The target was the Activator of Hsp90 ATPase homolog 1-like protein from unclassified Candidatus Kentron.

Target sequence: MARSEENKVKITSPSNGDDVGKQVIVEGTSDITDGESHIWILVHPKLFIDQWWPQDKPIVDANGNWQVLIYIGQPQDVGLDFEIAVAAFSRNGESPILTYHDSGRRTGQWSPIPFPKGTTSEAHIVTVKKMHH

Starting minibinder sequence: MTTEELIALVKRGFLQGKVRWGIELVRDRVESPELRREAEAVLADYEEAEREDPNTGPRPPHPGHFVRLRDIIRRMQ

Folding the sequences together gives this model.
């Protein structure tokens, strides 16, 4: 019996182990088969294991290629490792990310969230090192 | 308060965006002039970073300053 494929996402740039500065364009691919899931990028310094900062929504083209500009810390963060994650989220599953952005835009405070549970793909995570600002 | 309890308190503050509060808490508790100067350097660096690039977007709040404060706290022993 054939089964529908799971949603797939992948970061293609940066690569695991890359050096980054204060800004990085994150690029990747996606194959969203359920017609409703949205992809999101989250970032955190590795030392804050359970806290994630959702980034702006990526621009996704007709072929599922996407990109988003993200910010990697401040000048004092040079030398730290960061994890960049991409995952697809159901409509209900992305609610914490939407709440995070609404709260941040309204208040100017961008408190992190736990990695949201409502993924519809495996997450893909790359580790980068902030080497300059 | 123990070393690890102070570290956890400062970390919790940073995650809530209370970075200046955390730096000042450490500065005010250190007795060594050397460590106090180091904490004051962290504060100065934080102030310069905020002037140059205010944290107005979804970015982790200064984890590098937390690492510096954690080192200072461990050396207060």
């Amino acid at each position: 019996m054939a089964r529908s494929e799971e949603n797939k996402v992948k970061i293609t740039s940066p690569s695991n182990g890359d050096d980054v500065g204060k800004q990085v364009i994150v690029e990747g691919t996606s194959d969203i088969t359920d017609g409703e899931s949205h992809i999101w990028i989250l970032v955190h310094p590795k030392l804050f294991i359970d806290q994630w900062w959702p980034q702006d929504k990526p621009i996704v083209d007709a072929n599922g290629n996407w990109q988003v500009l993200i910010y990697i810390g401040q000048p004092q963060d040079v030398g730290l490792d960061f994890e960049i994650a991409v995952a697809a989220f159901s409509r209900n599953g992305e609610s914490p990310i939407l709440t995070y952005h609404d709260s941040g835009r309204r208040t100017g405070q961008w408190s992190p969230i736990p990695f949201p549970k409502g993924t519809t793909s495996e997450a893909h995570i790359v580790t980068v090192k902030k080497m300059h600002h | 308060m123990t070393t690890e309890e102070l570290i956890a308190l400062v970390k919790r503050g940073f995650l809530q965006g209370k970075v200046r509060w955390g730096i000042e808490l450490v500065r005010d508790r250190v007795e060594s002039p050397e460590l106090r100067r180091e904490a004051e350097a962290v504060l100065a660096d934080y102030e310069e970073a905020e002037r140059e690039d205010p944290n107005t977007g979804p970015r982790p709040p200064h984890p590098g300053h937390f690492v510096r404060l954690r080192d200072i706290i461990r050396r207060m022993q």

Every structure and binding outcome below was predicted from a modeled interface, and none was measured.

Round 1 made two mutations in the binder's first helix, T to R at position 3 and K to E at position 11. T3 had no lasting contact with the target, while K11 lay against target F48. Computed against the starting design, the pair was strongly positive for binding and became the parent. R3 made no steady contact either, and E11 still lay against F48. Elsewhere, binder P60 gained a backbone hydrogen bond to target Q74, and binder R59 lost one to target W53. These contacts did not explain the gain, and neither mutation could be credited alone.

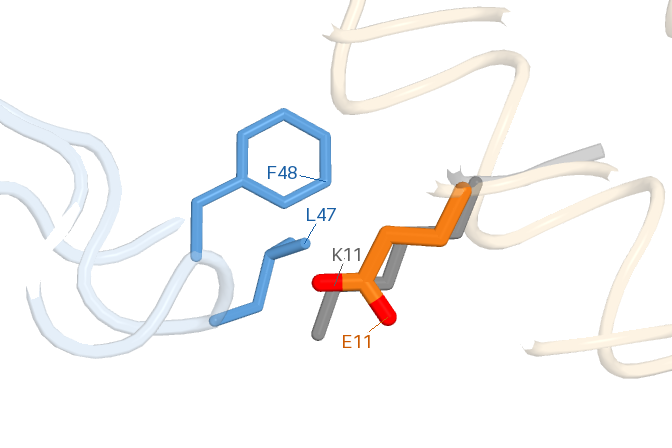
K to E at position 11 near target L47 and F48, with the old side chain gray, the new one orange and target residues blue. Only one of the repeated predictions is pictured each time, with dashes for its possible hydrogen bonds; some don't hold up in repeat predictions, and the text doesn't count them.

Round 2 changed P to I at position 58, a loop residue that rested on target Y100 and W110 and formed a backbone hydrogen bond to Q55. With isoleucine introduced, predicted affinity fell sharply from that of the parent. No reliable bound structure emerged. Proline's ring restricts the backbone, so it may have held the loop in a shape suited to the two aromatic side chains.

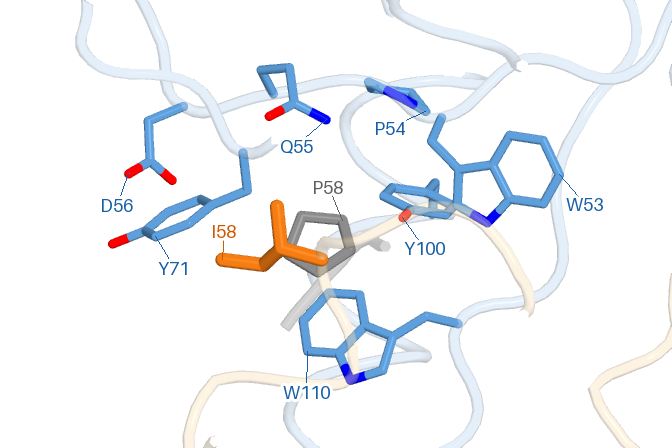
P to I at position 58, with target Q55, Y100 and W110.

Round 3 changed P to E at position 60, where the loop proline touched target P45 and W53 and bonded to Q74. The predicted outcome was a large loss of binding. The binder could not be placed with confidence, plausibly because a flexible, charged residue had replaced a rigid one on a nonpolar surface.

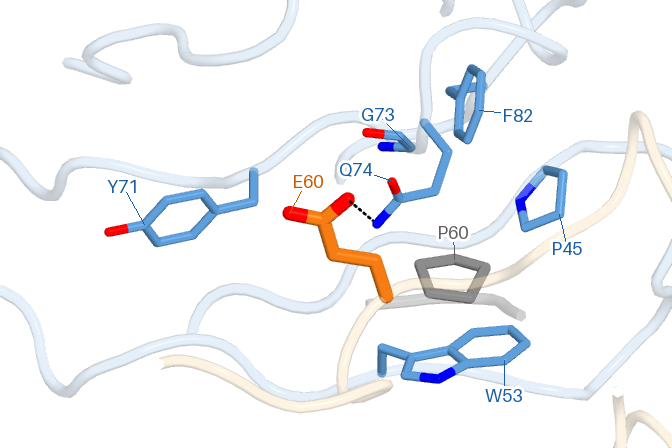
P to E at position 60, with target P45, W53 and Q74.

Round 4 changed V to L at position 67, in the fourth helix, where valine only grazed target L47 and L80. Compared with the parent, the mutation was computed to be negative for binding. Leucine packed against both residues and binder R59 regained its bond to target W53, but binder P60 and H62 lost their backbone bonds to target Q74. The larger side chain may have made room for itself by shifting the loop.

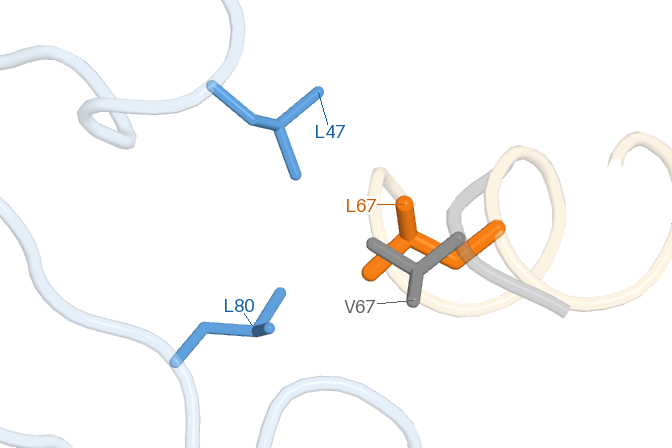
V to L at position 67, with target L47 and L80.

Round 5 combined L to E at position 15 with H to R at position 62. In the first helix, L15 sat against target F48, Q51, W53 and P112; in the loop, H62 touched and hydrogen-bonded to target Q74 and Q76. With both introduced, predicted affinity dropped steeply, and the binding geometry became uncertain. Burying a carboxylate among aromatic rings was a likely cost, although the arginine could also have contributed.

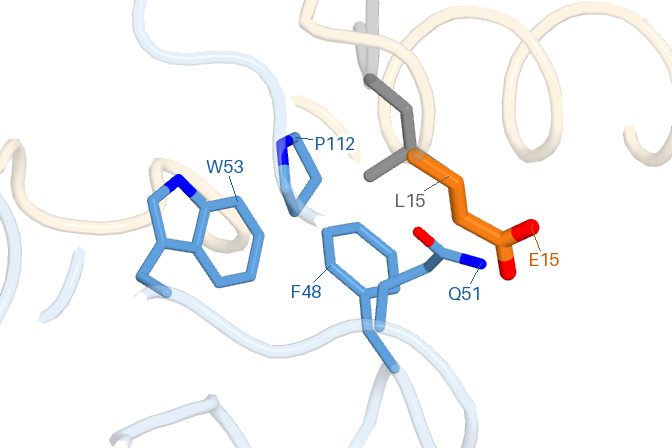
L to E at position 15, with target F48, Q51, W53 and P112.

Round 6 changed P to K at position 60, replacing the ring that met target P45 and W53. The modeled result was a large loss of binding, with no dependable structure for the complex. Both charges had now failed here, which suggested that the sign of the charge was not the problem.

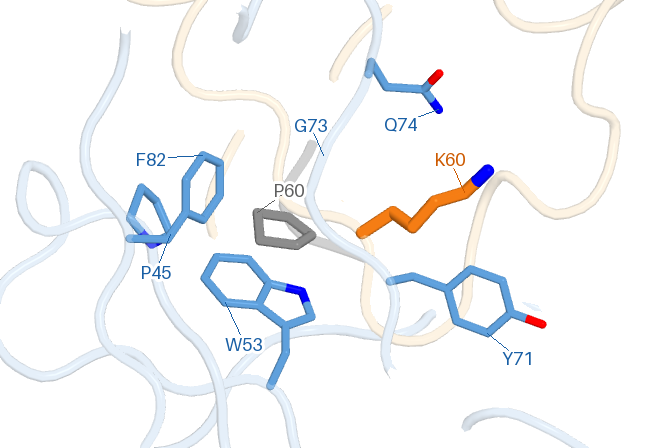
P to K at position 60, with target P45, W53 and Q74.

Round 7 paired P to M at position 60 with V to R at position 67. The proline lay on target P45 and W53, and the valine brushed L47 and L80. Against the parent, the pair was strongly negative for predicted binding and yielded no trustworthy placement. Losing the proline's rigidity, bringing a charge near two leucines, or both could have been responsible.

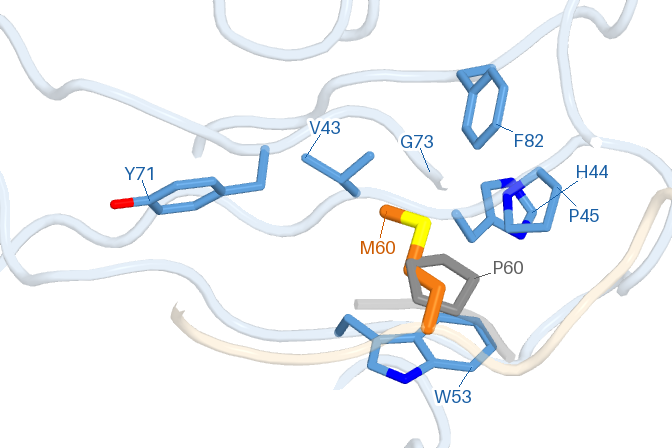
P to M at position 60, with target P45, W53 and F82.

Round 8 changed R to Q at position 59, where the loop arginine leaned on target Y71. With glutamine in place, predicted affinity fell greatly. Q59 still touched Y71 and made a backbone hydrogen bond to target W53, while binder P60 and H62 lost theirs to target Q74. Arginine's flat, positively charged tip may have suited the tyrosine ring better than a shorter, neutral amide did.

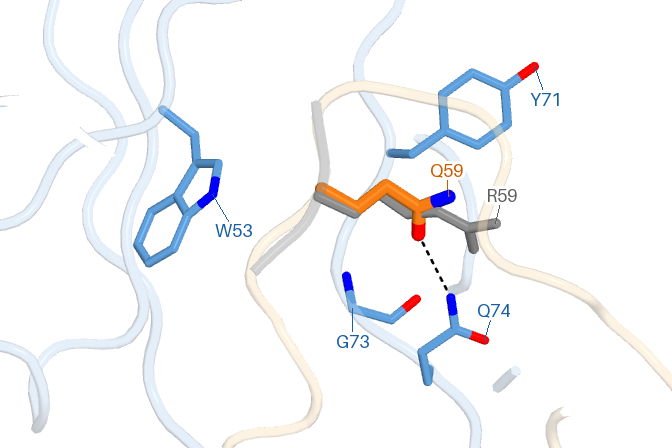
R to Q at position 59, with target W53, Y71 and Q74.

Round 9 changed E to Q at position 48, a residue of the binder's third helix with no persistent target contact. The predicted outcome was a gain in binding, and this design became the parent. Q48 made no steady contact either, so the interface offered no direct explanation. Removing a negative charge might have improved longer-range electrostatics.

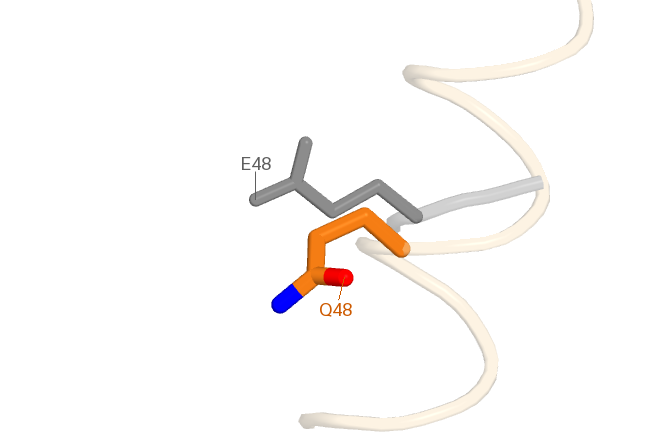
E to Q at position 48, with no target residue close enough to be drawn.

Round 10 changed H to L at position 65, in the fourth helix, where histidine rested against target Q76. Computed against the parent, the mutation was positive for binding and was carried forward. L65 kept the Q76 contact. Binder D53 gained a hydrogen bond to target Y71, while binder P60 and H62 lost their backbone bonds to target Q74, which were thus apparently dispensable. Leucine may have fitted better against the methylene groups of Q76.

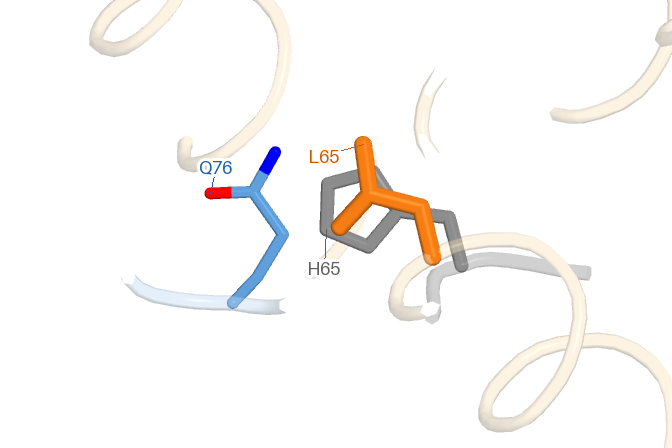
H to L at position 65, with target Q76.

Round 11 changed L to M at position 15. In the parent, this leucine contacted target F48, Q51, W53 and P112 and made a backbone hydrogen bond to S111. With methionine introduced, predicted affinity fell. All those contacts remained, and the loop's bonds to target Q74 returned, but binder D53 lost its bond to target Y71. Branched leucine perhaps filled the site with less loss of freedom than flexible methionine.

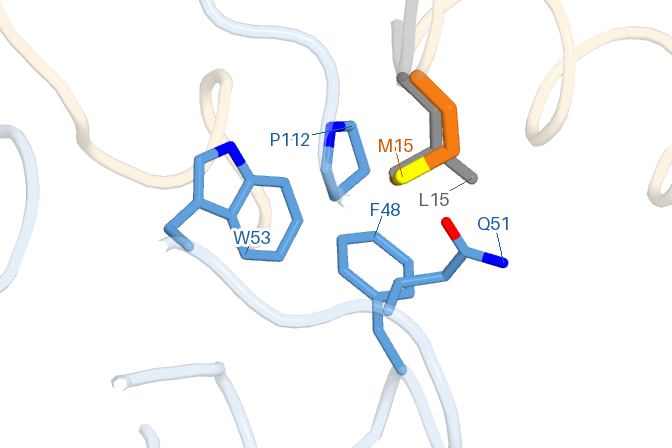
L to M at position 15, with target F48, Q51, W53 and P112.

Round 12 changed P to I at both positions 60 and 63. P60 touched target P45 and W53, while P63, in the fourth helix, nestled among target P45, F48, D77, L80 and F82. The computed outcome was a large loss of binding. On the target, I60 added V43, F82 and a backbone bond to Q74, whereas I63 lost F82 and made a backbone bond to D77. Binder A49 reached target P75, but binder D53 and P58 lost their bonds to target Y71 and Q55, respectively. Either mutation, or both, may have distorted the backbone.

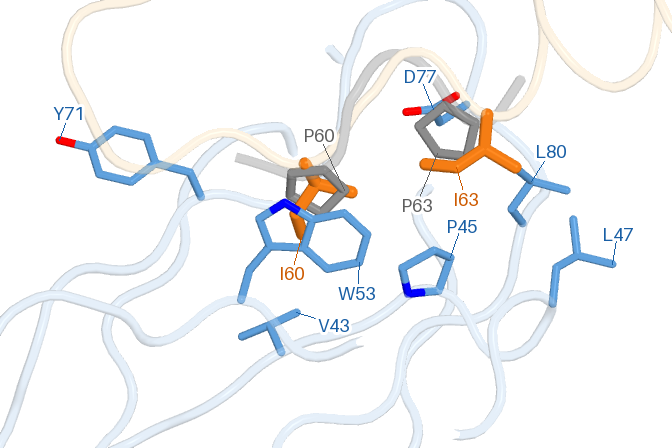
P to I at positions 60 and 63, with target V43, P45, W53, D77 and L80.

Round 13 changed R to W at position 59, where arginine lay on target Y71 and had a backbone bond to W53. Relative to the parent, the mutation was predicted to be strongly negative for binding. Tryptophan kept the Y71 contact but lost the backbone bond, and binder D53 no longer bonded to Y71. As with glutamine, touching the tyrosine seemed insufficient without arginine's charge or shape.

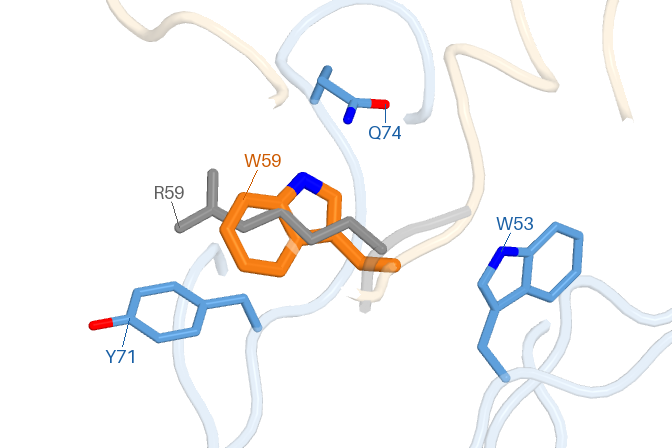
R to W at position 59, with target W53, Y71 and Q74.

Round 14 changed F to R at position 66, a fourth-helix residue that covered target L47 and F48. With arginine introduced, expected affinity fell sharply, and the model settled on no convincing complex. This hydrophobic patch probably could not repay the cost of stripping water from a charged group.

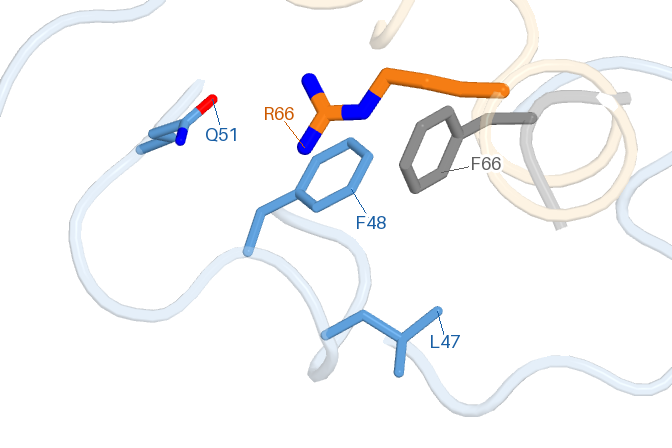
F to R at position 66, with target L47, F48 and Q51.

Round 15 changed G to E at position 64, where the fourth helix made a backbone hydrogen bond to target D77. The predicted result was a loss of binding. E64 kept that bond and packed against target Q76 and D77. Binder A49 and E52 reached target P75, and binder D53 switched its hydrogen bond from target Y71 to H133. Binder R59 lost its bond to target W53, and binder F66 left target L47. Added bulk and a like charge beside D77 may have displaced the binder.

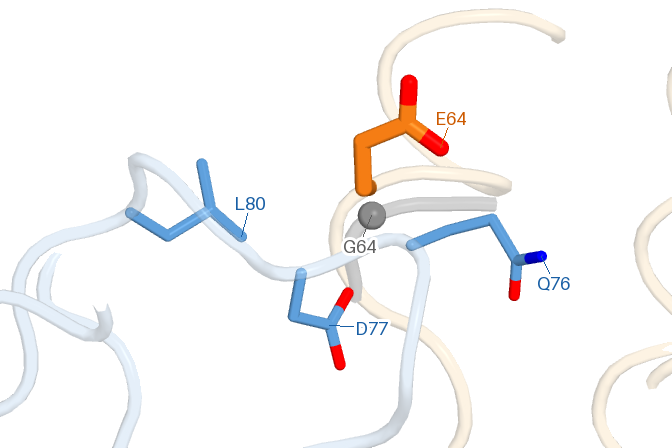
G to E at position 64, with target Q76, D77 and L80.

Round 16 combined P to K at position 63 with F to V at position 66. The proline contacted target P45, F48, D77, L80 and F82, and the phenylalanine L47 and F48. Computed against the parent, the pair was strongly negative for binding, and no bound arrangement was credible. A charge in a largely nonpolar site and a smaller side chain on the adjoining patch were both plausible causes, which this round could not separate.

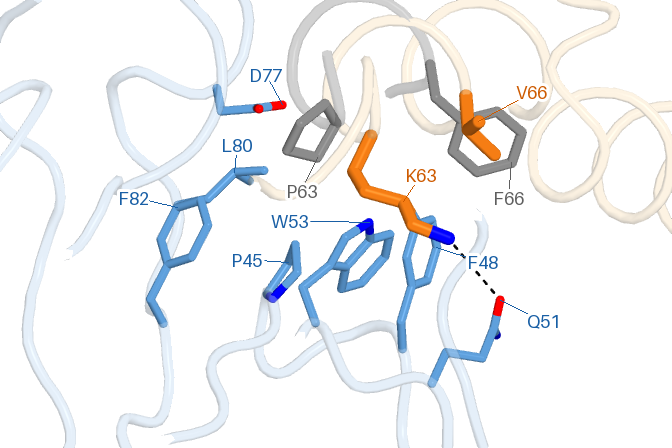
P to K at position 63 and F to V at position 66, with target P45, F48, D77, L80 and F82.

Round 17 changed R to L at position 68, where the fourth helix only skimmed target Q76. With leucine introduced, predicted affinity held about steady, and the parent was retained. L68 had no stable target contact, consistent with a peripheral position. Binder D53 lost its hydrogen bond to target Y71, suggesting that this bond alone did not account for the losses in other rounds.

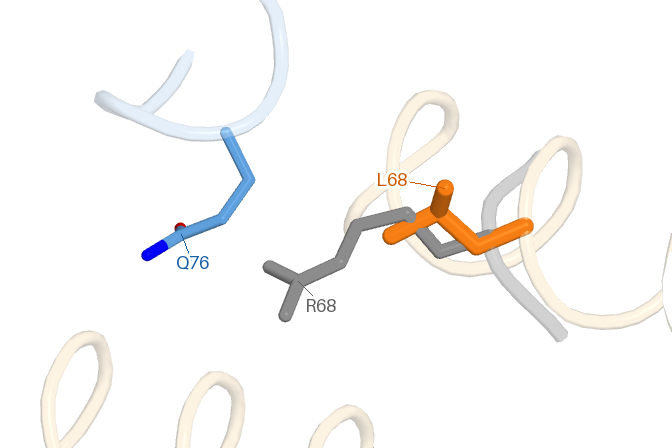
R to L at position 68, with target Q76.

Round 18 changed P to W at position 60, again replacing the proline on target P45 and W53. The modeled outcome was a large loss of binding. Tryptophan kept both contacts, added target V43, Y71, G73 and F82, and hydrogen-bonded to the Y71 backbone. Binder R59 and P61 gained contacts with target W110 and F48, respectively. However, binder P58 lost its hold on target Q55 and Y100, and binder D53 its bond to target Y71. The bulky ring probably won its contacts at the expense of the loop's overall fit.

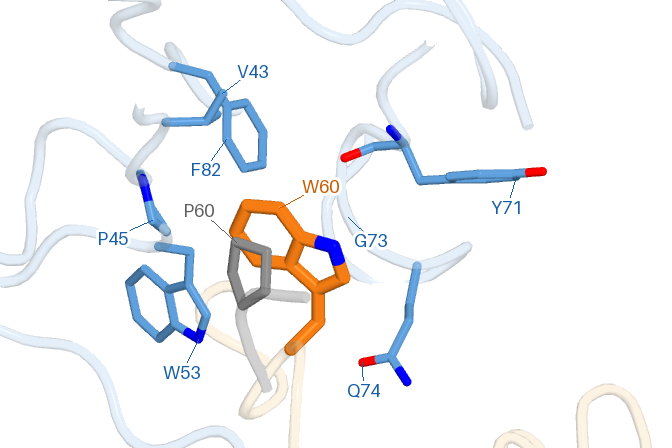
P to W at position 60, with target V43, P45, W53, Y71, G73 and F82.

Round 19 paired T to K at position 56 with F to D at position 66. The loop threonine lightly touched target W110, and the phenylalanine lay across L47 and F48. Against the parent, the pair was strongly negative for predicted binding. K56 made no lasting contact, and D66 only grazed F48. Binder A49 met target P75 and the loop's bonds to target Q74 returned, while binder D53 lost its bond to target Y71. Lost hydrophobic packing at position 66 was the likely cost, in keeping with round 14, although neither mutation was tested alone.

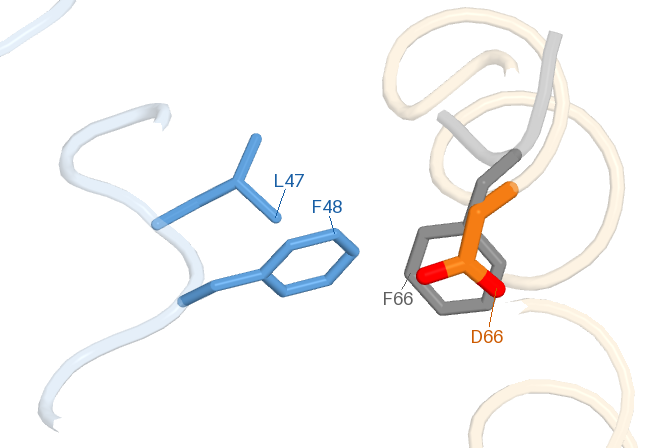
F to D at position 66, with target L47 and F48.

The best design overall came from round 10 and was predicted to bind far better than the starting design, with a confidently modeled interface. It carried T to R at position 3, K to E at position 11, E to Q at position 48 and H to L at position 65.

Final sequence: MTREELIALVERGFLQGKVRWGIELVRDRVESPELRREAEAVLADYEQAEREDPNTGPRPPHPGLFVRLRDIIRRMQ

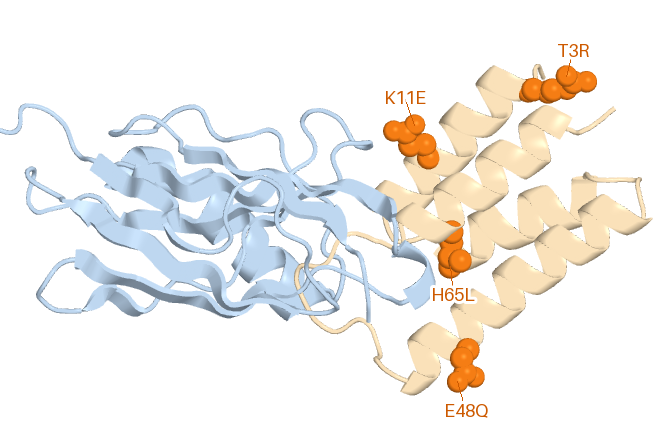
The whole final complex, with the target pale blue, the binder pale orange and the side chains that differ from the start as orange spheres.

For this target, the predictions favored a proline-rich binder loop leading into the fourth helix. They favored proline at position 58 against target Y100 and W110, and at position 60 against target P45 and W53. Proline also appeared to suit position 63, among target P45, F48, L80 and F82, although it was replaced only in paired mutations. At position 59, arginine was preferred to glutamine or tryptophan on target Y71, and at position 64, glycine was preferred to glutamate beside target D77.

Around this segment, the predictions favored nonpolar side chains of particular shapes: leucine at position 15 against target F48, W53 and P112, phenylalanine at 66 on target L47 and F48, leucine at 65 on target Q76, and valine over leucine at 67. They also favored binder R3 with E11, and binder Q48, for reasons the contacts left unclear. They argued against putting charges on the hydrophobic patches, replacing the interface prolines, and enlarging side chains simply to add contacts, since extra packing repeatedly accompanied weaker predicted binding.